The target is succinate dehydrogenase from Rhodobacterales.

Target sequence: MLRALAIGLTAVSLSGCVTDGIVQDTSREAAKRVVTPIVVDKFPGGNTEAYSNCIIDNATTDEIFSLAKAAVTGVDQSTVNTVVTISTRGDTLKCFLKAELGSVTG

Starting nanobody (VHH), numbered sequentially along the chain: QVQLVESGGGSAQPGGSLRLSCAVSGSISIILALGWFRQAPGKQRELVARIRVIDDSTNYADSVKGRFTISRDNGWNTVYLQSNSLKPEDSAVYYCNVEMSSTVLSESYDYWGQGTQVTVSS

Computed backbone of the complex, before any changes:
């Protein structure tokens, strides 16, 4: 237990694999930071956290990276258009609806 | 703000076909549905066809079922109406419509295009 778990994590014999997973998670977190204020502005009255999650969860990989890049380069019209595009998907709307109903009892 | 631009209207013979297109731009809220309405002189505006974003479900006026088909592109930037087997009673101004709301459960509101004339000779 002691040596295997600690060294496995610190030895970062996993450094490549763990780093890749961390980079993907960082991209989603950066994308979410970009999306959240756009959601506040474009969808007033909605559940901001849930809508942001719905958008991130229904974005393609390329869209996630594009949104994450905007955290560094700045939000522009292309960024807003990407969020609107994702929001205009059936699965995103289903996700929004579930969030607005609060529970999946319906 | 939302802008809707119709095209593809014009004249047809009975039994002919027209394909209407509507380009949707400037959307800043949740789009719930896209559709086509029509209004003939002296009549009220009536639904022709509607497609819902959430599940692609469609609704047609009884008078056009089997003859008209609503569709959209993958990005919901354009909605189409394929109008086949045209009859003189299909003559009207056809309006593109988008139904939007601030959230999926909020009261919705409509935006309308300027309309495109469809004329089927009698």

All structures and binding effects described here are computed predictions rather than laboratory measurements.

The first step is Val104Arg in the binder's CDR3. The valine packs against target Phe96, Leu97 and Glu100, and its backbone hydrogen-bonds to target Tyr51. Val104Arg is predicted to make binding much weaker, and no reliable complex is obtained. A long, charged side chain probably suits this largely hydrophobic site poorly, despite the nearby glutamate.

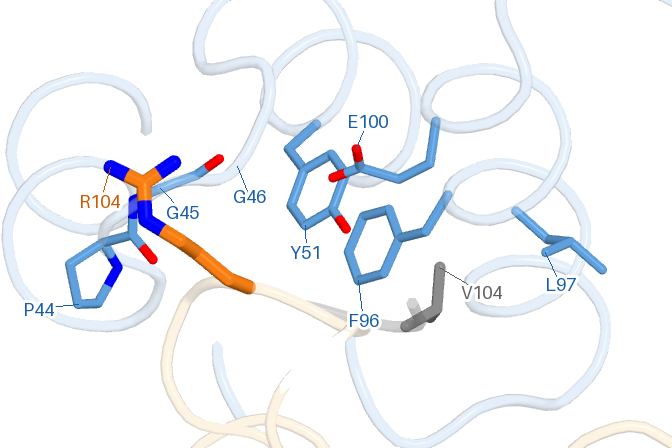
Val104Arg overlaid on the starting pose near target Tyr51, Phe96, Leu97 and Glu100, with the old side chain gray, the new one orange and target residues blue. Throughout, dashed lines are the polar contacts of just the one model drawn; some don't hold up in repeat predictions, and the text doesn't count them.

The next step is Ile28Trp/Ser29Arg/Ile54Leu. In CDR1, Ile28 grazes target Lys42, and Ser29 grazes Lys42 and Phe43; in CDR2, Ile54 rests on target Leu93 and Lys94. The combination makes the nanobody bind much worse in the prediction. Its placement becomes uncertain, and the loss cannot be assigned to any one substitution.

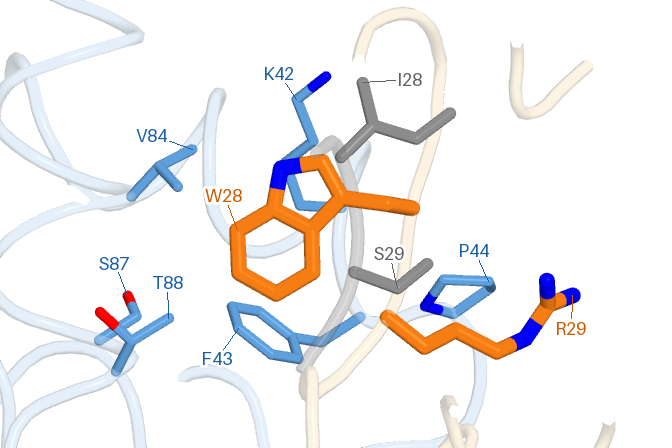
Ile28Trp and Ser29Arg with target Lys42, Phe43, Val84 and Thr88.

Ile30His alters a CDR1 residue that lies against target Phe43 and Phe96. Swapping in histidine is expected to leave a far weaker binder, with no dependable binding mode. The polar imidazole is likely a poor replacement for an aliphatic side chain against these two phenyl rings.

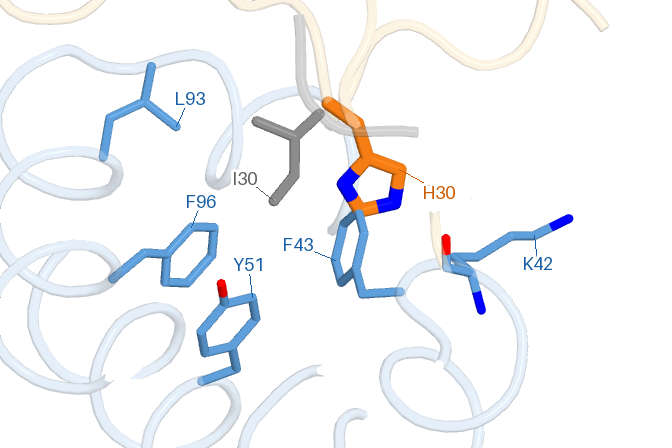
Ile30His overlaid on the starting pose near target Phe43 and Phe96.

Ser29Asn/Ile54Lys/Leu105His involves all three CDRs. Ser29 lightly contacts target Lys42 and Phe43, Ile54 meets Leu93 and Lys94, and Leu105 meets Leu97 and Glu100. The set greatly weakens predicted binding, and the complex is no longer well defined. Two hydrophobic contact residues become polar and a lysine is introduced near target Lys94; either change could contribute.

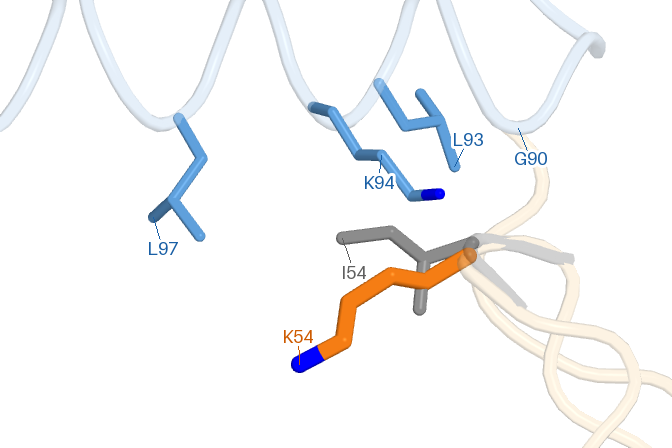
Ile54Lys overlaid on the starting pose near target Leu93, Lys94 and Leu97.

In Ile28Pro/Ser102Val, the isoleucine has only a marginal contact with target Lys42, and the CDR3 serine sits against target Pro44. Compared with the starting sequence, the pair produces tighter predicted binding and becomes the working design. Pro28 packs on target Val84 and hydrogen-bonds through its backbone to Lys42, while Val102 covers both Phe43 and Pro44. Binder Ser27 gains a backbone hydrogen bond to Lys42, and framework Trp76 gains packing on Val84 and a hydrogen bond to Thr85. Proline may hold CDR1 in a useful shape and valine adds nonpolar surface, but their shares are not separated here.

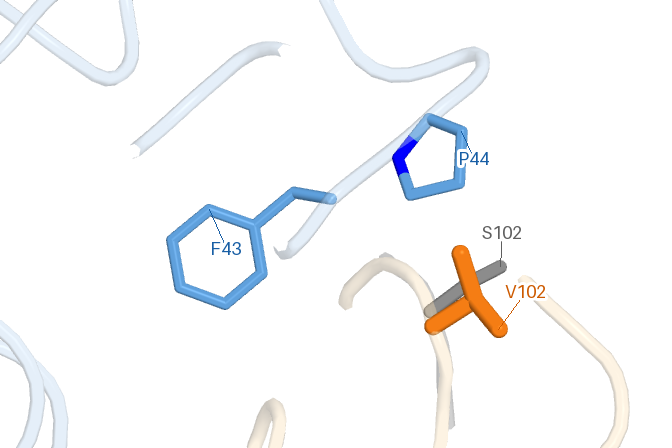
Ser102Val with target Phe43 and Pro44.

Ser27Leu/Ile31Val/Leu105His follows. Binder Ser27 bonds to target Lys42 through both backbone and side chain, Ile31 contacts Thr88, and Leu105 contacts Glu100. These substitutions make computed binding much weaker, with no credible docking arrangement. Loss of the serine hydroxyl is one possible cause. Leu105His has also appeared in an earlier unfavorable set, though it is not isolated in either.

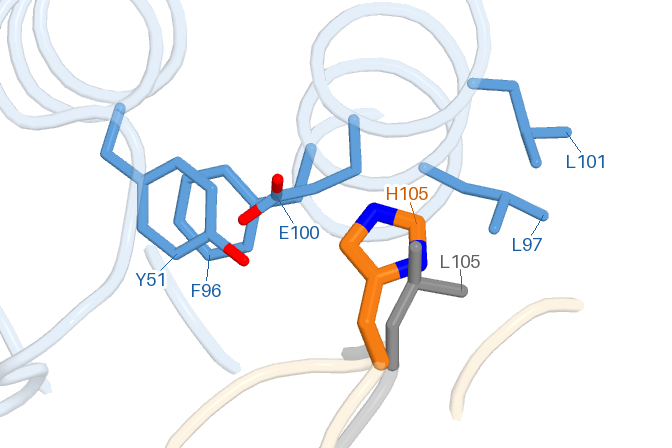
Leu105His overlaid on the working design's pose near target Leu97, Glu100 and Leu101.

Ser29Arg is next made alone. In the working design, the serine hydrogen-bonds to the backbone of target Lys42 and packs against Phe43. The substitution is predicted to make the nanobody bind better and is carried forward. Arg29 bonds to the backbones of both Asp41 and Lys42 and lies along Lys42. These target residues end a helix, where exposed carbonyl groups plausibly suit a long side chain with several hydrogen-bond donors. The loss in the second step therefore probably came from the accompanying substitutions or the earlier sequence context.

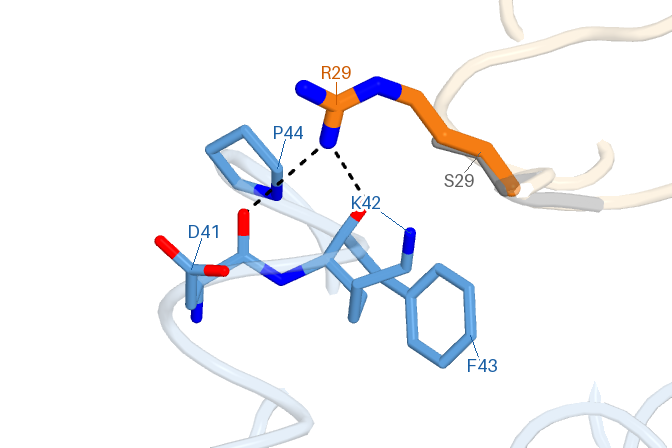
Ser29Arg with target Asp41, Lys42 and Phe43.

Ile54Leu, also made alone, moves the branch point of the side chain resting on target Leu93 and Lys94. Swapping in leucine is expected to leave a much weaker binder. Leu54 keeps both partners, but binder Ser27 and Pro28 each lose a hydrogen bond to Lys42, and Trp76 leaves Val84. The local contacts do not explain the loss; a shift of the whole binder may be involved.

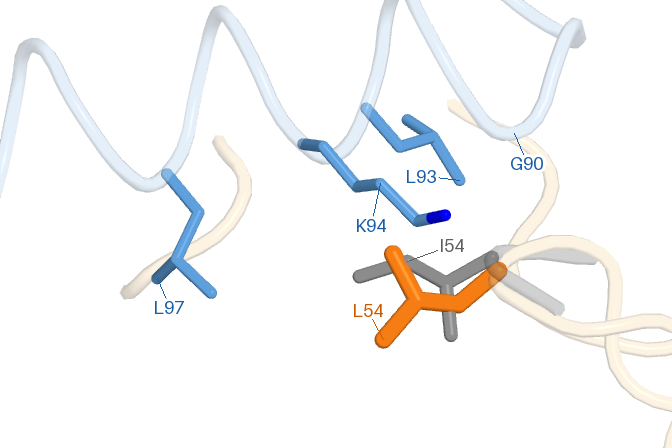
Ile54Leu with target Gly90, Leu93, Lys94 and Leu97.

Pro28Ala removes the ring of a residue that packs on target Val84 and bonds through its backbone to Lys42. It weakens predicted binding to the target. Ala28 only brushes Lys42, and two further hydrogen bonds disappear, from the binder's Ser27 backbone to Lys42 and from Trp76 to Thr85. Both arrived with Ile28Pro/Ser102Val, which suggests that proline organizes its surroundings as well as supplying a contact.

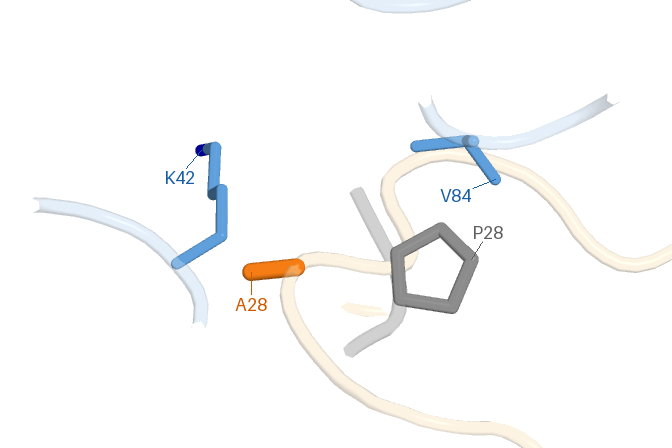
Pro28Ala with target Lys42 and Val84.

The next step is Ile54Leu/Met100Glu/Glu107Arg. Ile54 contacts target Leu93 and Lys94, whereas binder Met100 and Glu107, both in CDR3, have no persistent target contact. Compared with the working design, the set produces tighter predicted binding, and all three substitutions are kept. Leu54 has the same partners as before, and neither new CDR3 residue steadily touches the target. Elsewhere, binder Arg29 and Thr103 gain packing on Phe43, and Leu105 on Leu97. Because Ile54Leu alone was unfavorable in the same background, one or both CDR3 changes appear to matter, perhaps through loop shape or charge distribution.

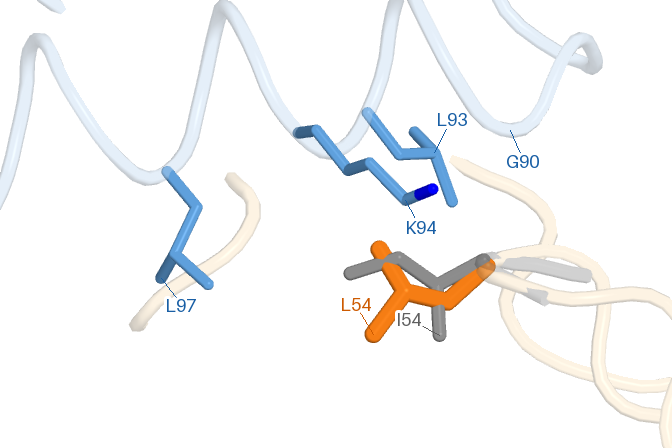
Ile54Leu with target Gly90, Leu93, Lys94 and Leu97.

Ser27Leu/Arg29Ile/Val53Phe changes two binder residues that hydrogen-bond to target Lys42, with Arg29 also reaching Asp41 and Phe43, and a CDR2 valine seated on Thr88 and Leu93. It makes modelled binding far weaker, and the nanobody has no well-supported position. Two polar side chains are lost while bulk is added in CDR2, so several causes are plausible.

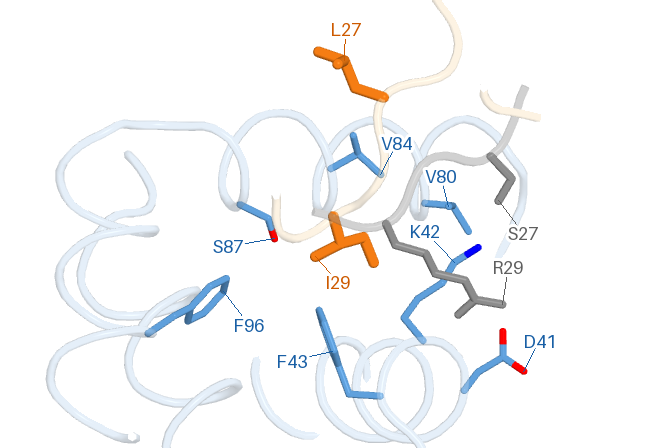
Arg29Ile and Ser27Leu with target Asp41, Lys42, Phe43 and Val84.

Pro28Trp places a large aromatic group where the binder's proline meets target Lys42 and Val84. The nanobody is predicted to bind much worse. Trp28 still reaches Val84, but the backbone bonds from positions 27 and 28 to Lys42 are gone, Val53 leaves Thr88, and Trp76 leaves Val84. Like alanine and the original isoleucine, tryptophan lacks proline's backbone constraint, and its bulk may also displace neighboring binder residues.

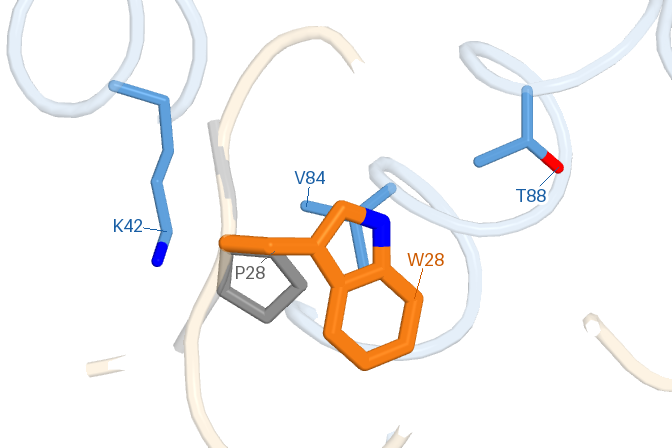
Pro28Trp with target Lys42, Val84 and Thr88.

Ile31Phe enlarges a CDR1 residue that now only skims target Thr88 and Leu93. Swapping in phenylalanine is expected to leave a considerably weaker binder. The ring makes the same faint contacts, while binder Leu105 loses its packing on Leu97. With so little change at the site itself, an effect on the binder's own loop packing is possible.

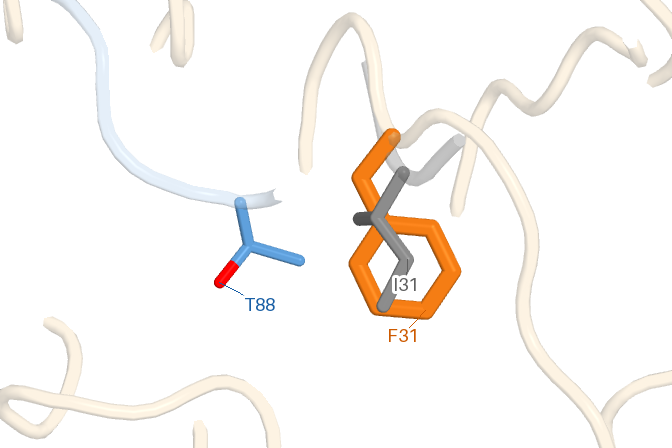
Ile31Phe with target Thr88.

Ile31Leu keeps the size of that side chain, again starting from light contact with target Thr88 and Leu93. It weakens predicted binding, although less than phenylalanine does. Leu31 actually packs more firmly on Thr88, so the contacts do not account for the outcome. Both results would fit a role for isoleucine's β-branched shape in supporting CDR1.

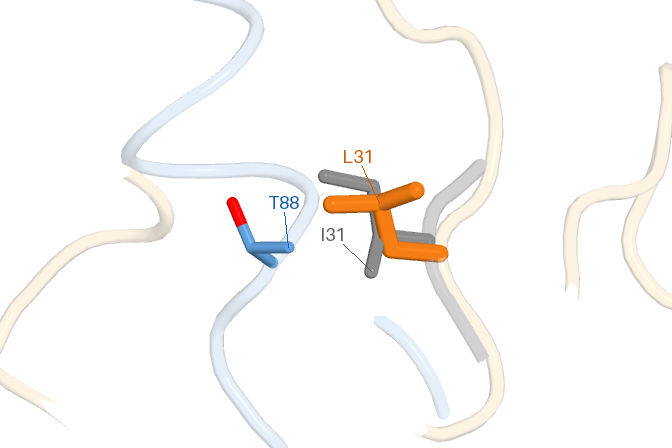
Ile31Leu with target Thr88.

Arg29Ile, on its own, replaces the binder side chain that bonds to the backbones of target Asp41 and Lys42 and packs on Lys42 and Phe43. Relative to the working design, it produces much looser computed binding. Ile29 retains only the Phe43 contact. Binder Ser27 also loses a hydrogen bond to Lys42, Thr103 leaves Phe43, and Val104 leaves target Glu100. Position 29 appears to need hydrogen-bond donors, which serine offered at short range and arginine offers more extensively.

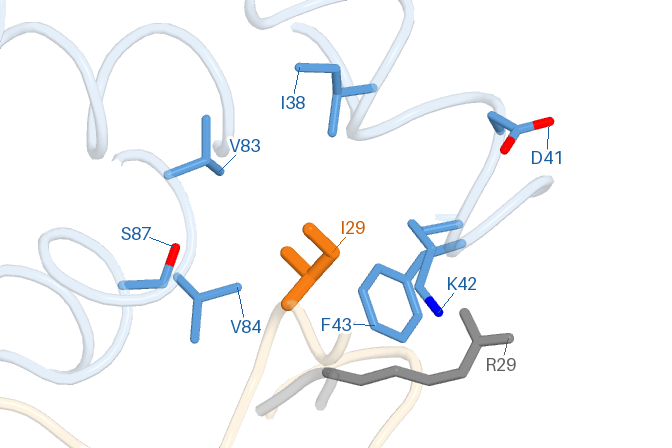
Arg29Ile with target Asp41, Lys42 and Phe43.

Val102Trp/Leu105Tyr introduces two aromatic residues into CDR3, where the valine covers target Phe43 and Pro44 and the leucine lies on Leu97 and Glu100. The pair is predicted to make binding much weaker, and no convincing complex forms. One or both rings may be too large for sites already served by aliphatic side chains.

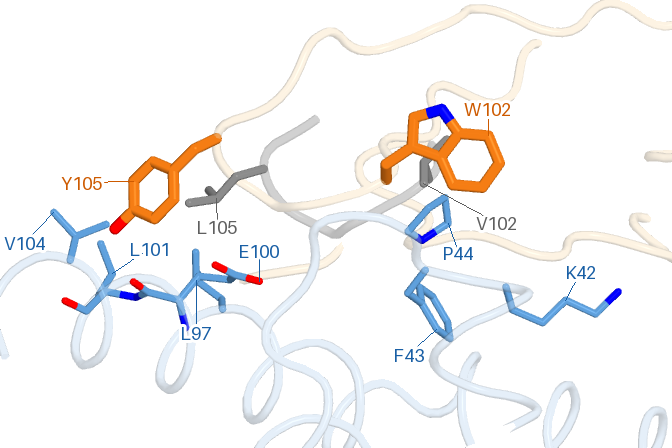
Leu105Tyr and Val102Trp with target Phe43, Pro44, Leu97 and Glu100.

In Arg29Pro/Leu54Ile/Val102Arg, the original binder residues engage target Asp41 to Phe43, Leu93 and Lys94, and Phe43 and Pro44, respectively. The combination makes the nanobody bind far worse in the model. Pro29 keeps only Phe43, Ile54 retains both partners, and Arg102 has just glancing contact with Phe43 and Pro44. Hydrogen bonds from Pro28 to Lys42 and Trp76 to Thr85 are lost, as is Thr103 packing on Phe43. Removing Arg29 was costly alone and probably contributes; the effect of restoring Ile54 cannot be judged.

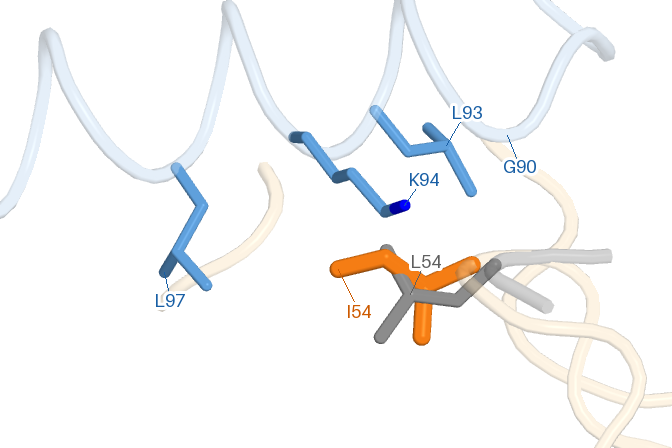
Leu54Ile with target Leu93, Lys94 and Leu97.

Ser27Arg/Thr103Met lengthens two small binder residues: the serine bonded to target Lys42 and the CDR3 threonine packed against Phe43 and Tyr51. Swapping in both is expected to leave a much weaker binder, whose orientation cannot be established. Repulsion between Arg27 and Lys42, or crowding by methionine, could be responsible.

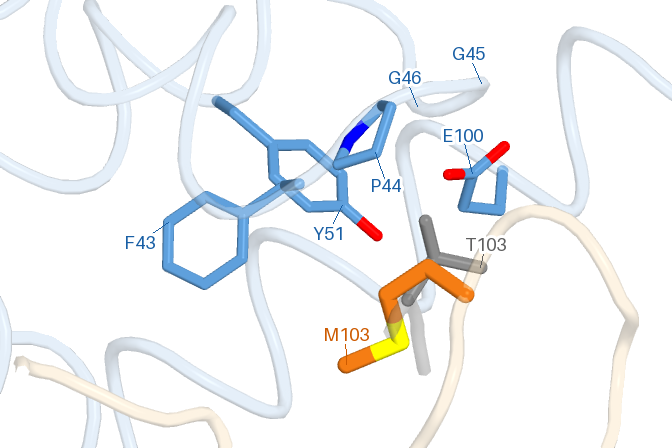
Thr103Met overlaid on the working design's pose near target Phe43, Gly45, Gly46 and Tyr51.

The best design overall carries Ile28Pro/Ser29Arg/Ile54Leu/Met100Glu/Ser102Val/Glu107Arg. It is predicted to bind far better than the starting nanobody, and its interface is modelled with confidence.

Final sequence: QVQLVESGGGSAQPGGSLRLSCAVSGSPRIILALGWFRQAPGKQRELVARIRVLDDSTNYADSVKGRFTISRDNGWNTVYLQSNSLKPEDSAVYYCNVEESVTVLSRSYDYWGQGTQVTVSS

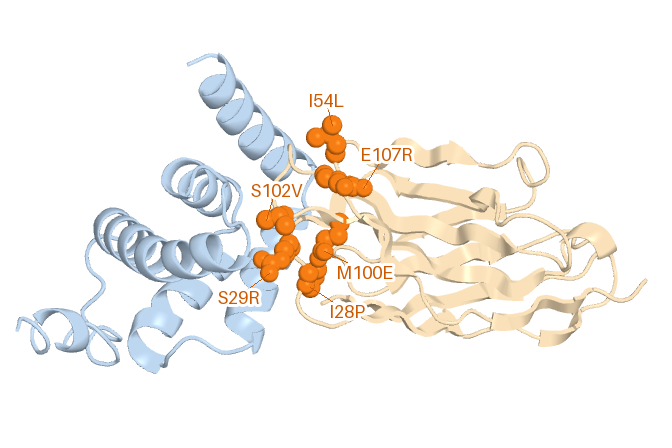
The final complex, with the target pale blue, the binder pale orange and side chains that differ from the start shown as orange spheres.

The predictions favor a binder that combines hydrogen bonds at target Asp41 and Lys42 with compact hydrophobic packing nearby. In CDR1, they favor proline at position 28, a long hydrogen-bond donor such as arginine at 29, and isoleucine at 30, against target Phe43 and Phe96, and at 31. Ser27 adds bonds to Lys42, although it is only ever replaced in combination.

In CDR3, the favored design places Val102, Thr103, Val104 and Leu105 over target Phe43, Pro44, Tyr51, Phe96, Leu97 and Glu100. Binder Val53 and Leu54 cover target Thr88, Leu93 and Lys94, and framework Trp76 lies along the helix from Asn81 to Thr88. Leu54 is favored only in the company of Met100Glu/Glu107Arg, so residues outside the contact surface also deserve attention.

The predictions disfavor histidine at binder position 30, arginine at 104, large aromatics at 28 or 31, and a purely nonpolar side chain at 29. Even exchanging isoleucine for leucine can lower predicted affinity while local contacts are preserved.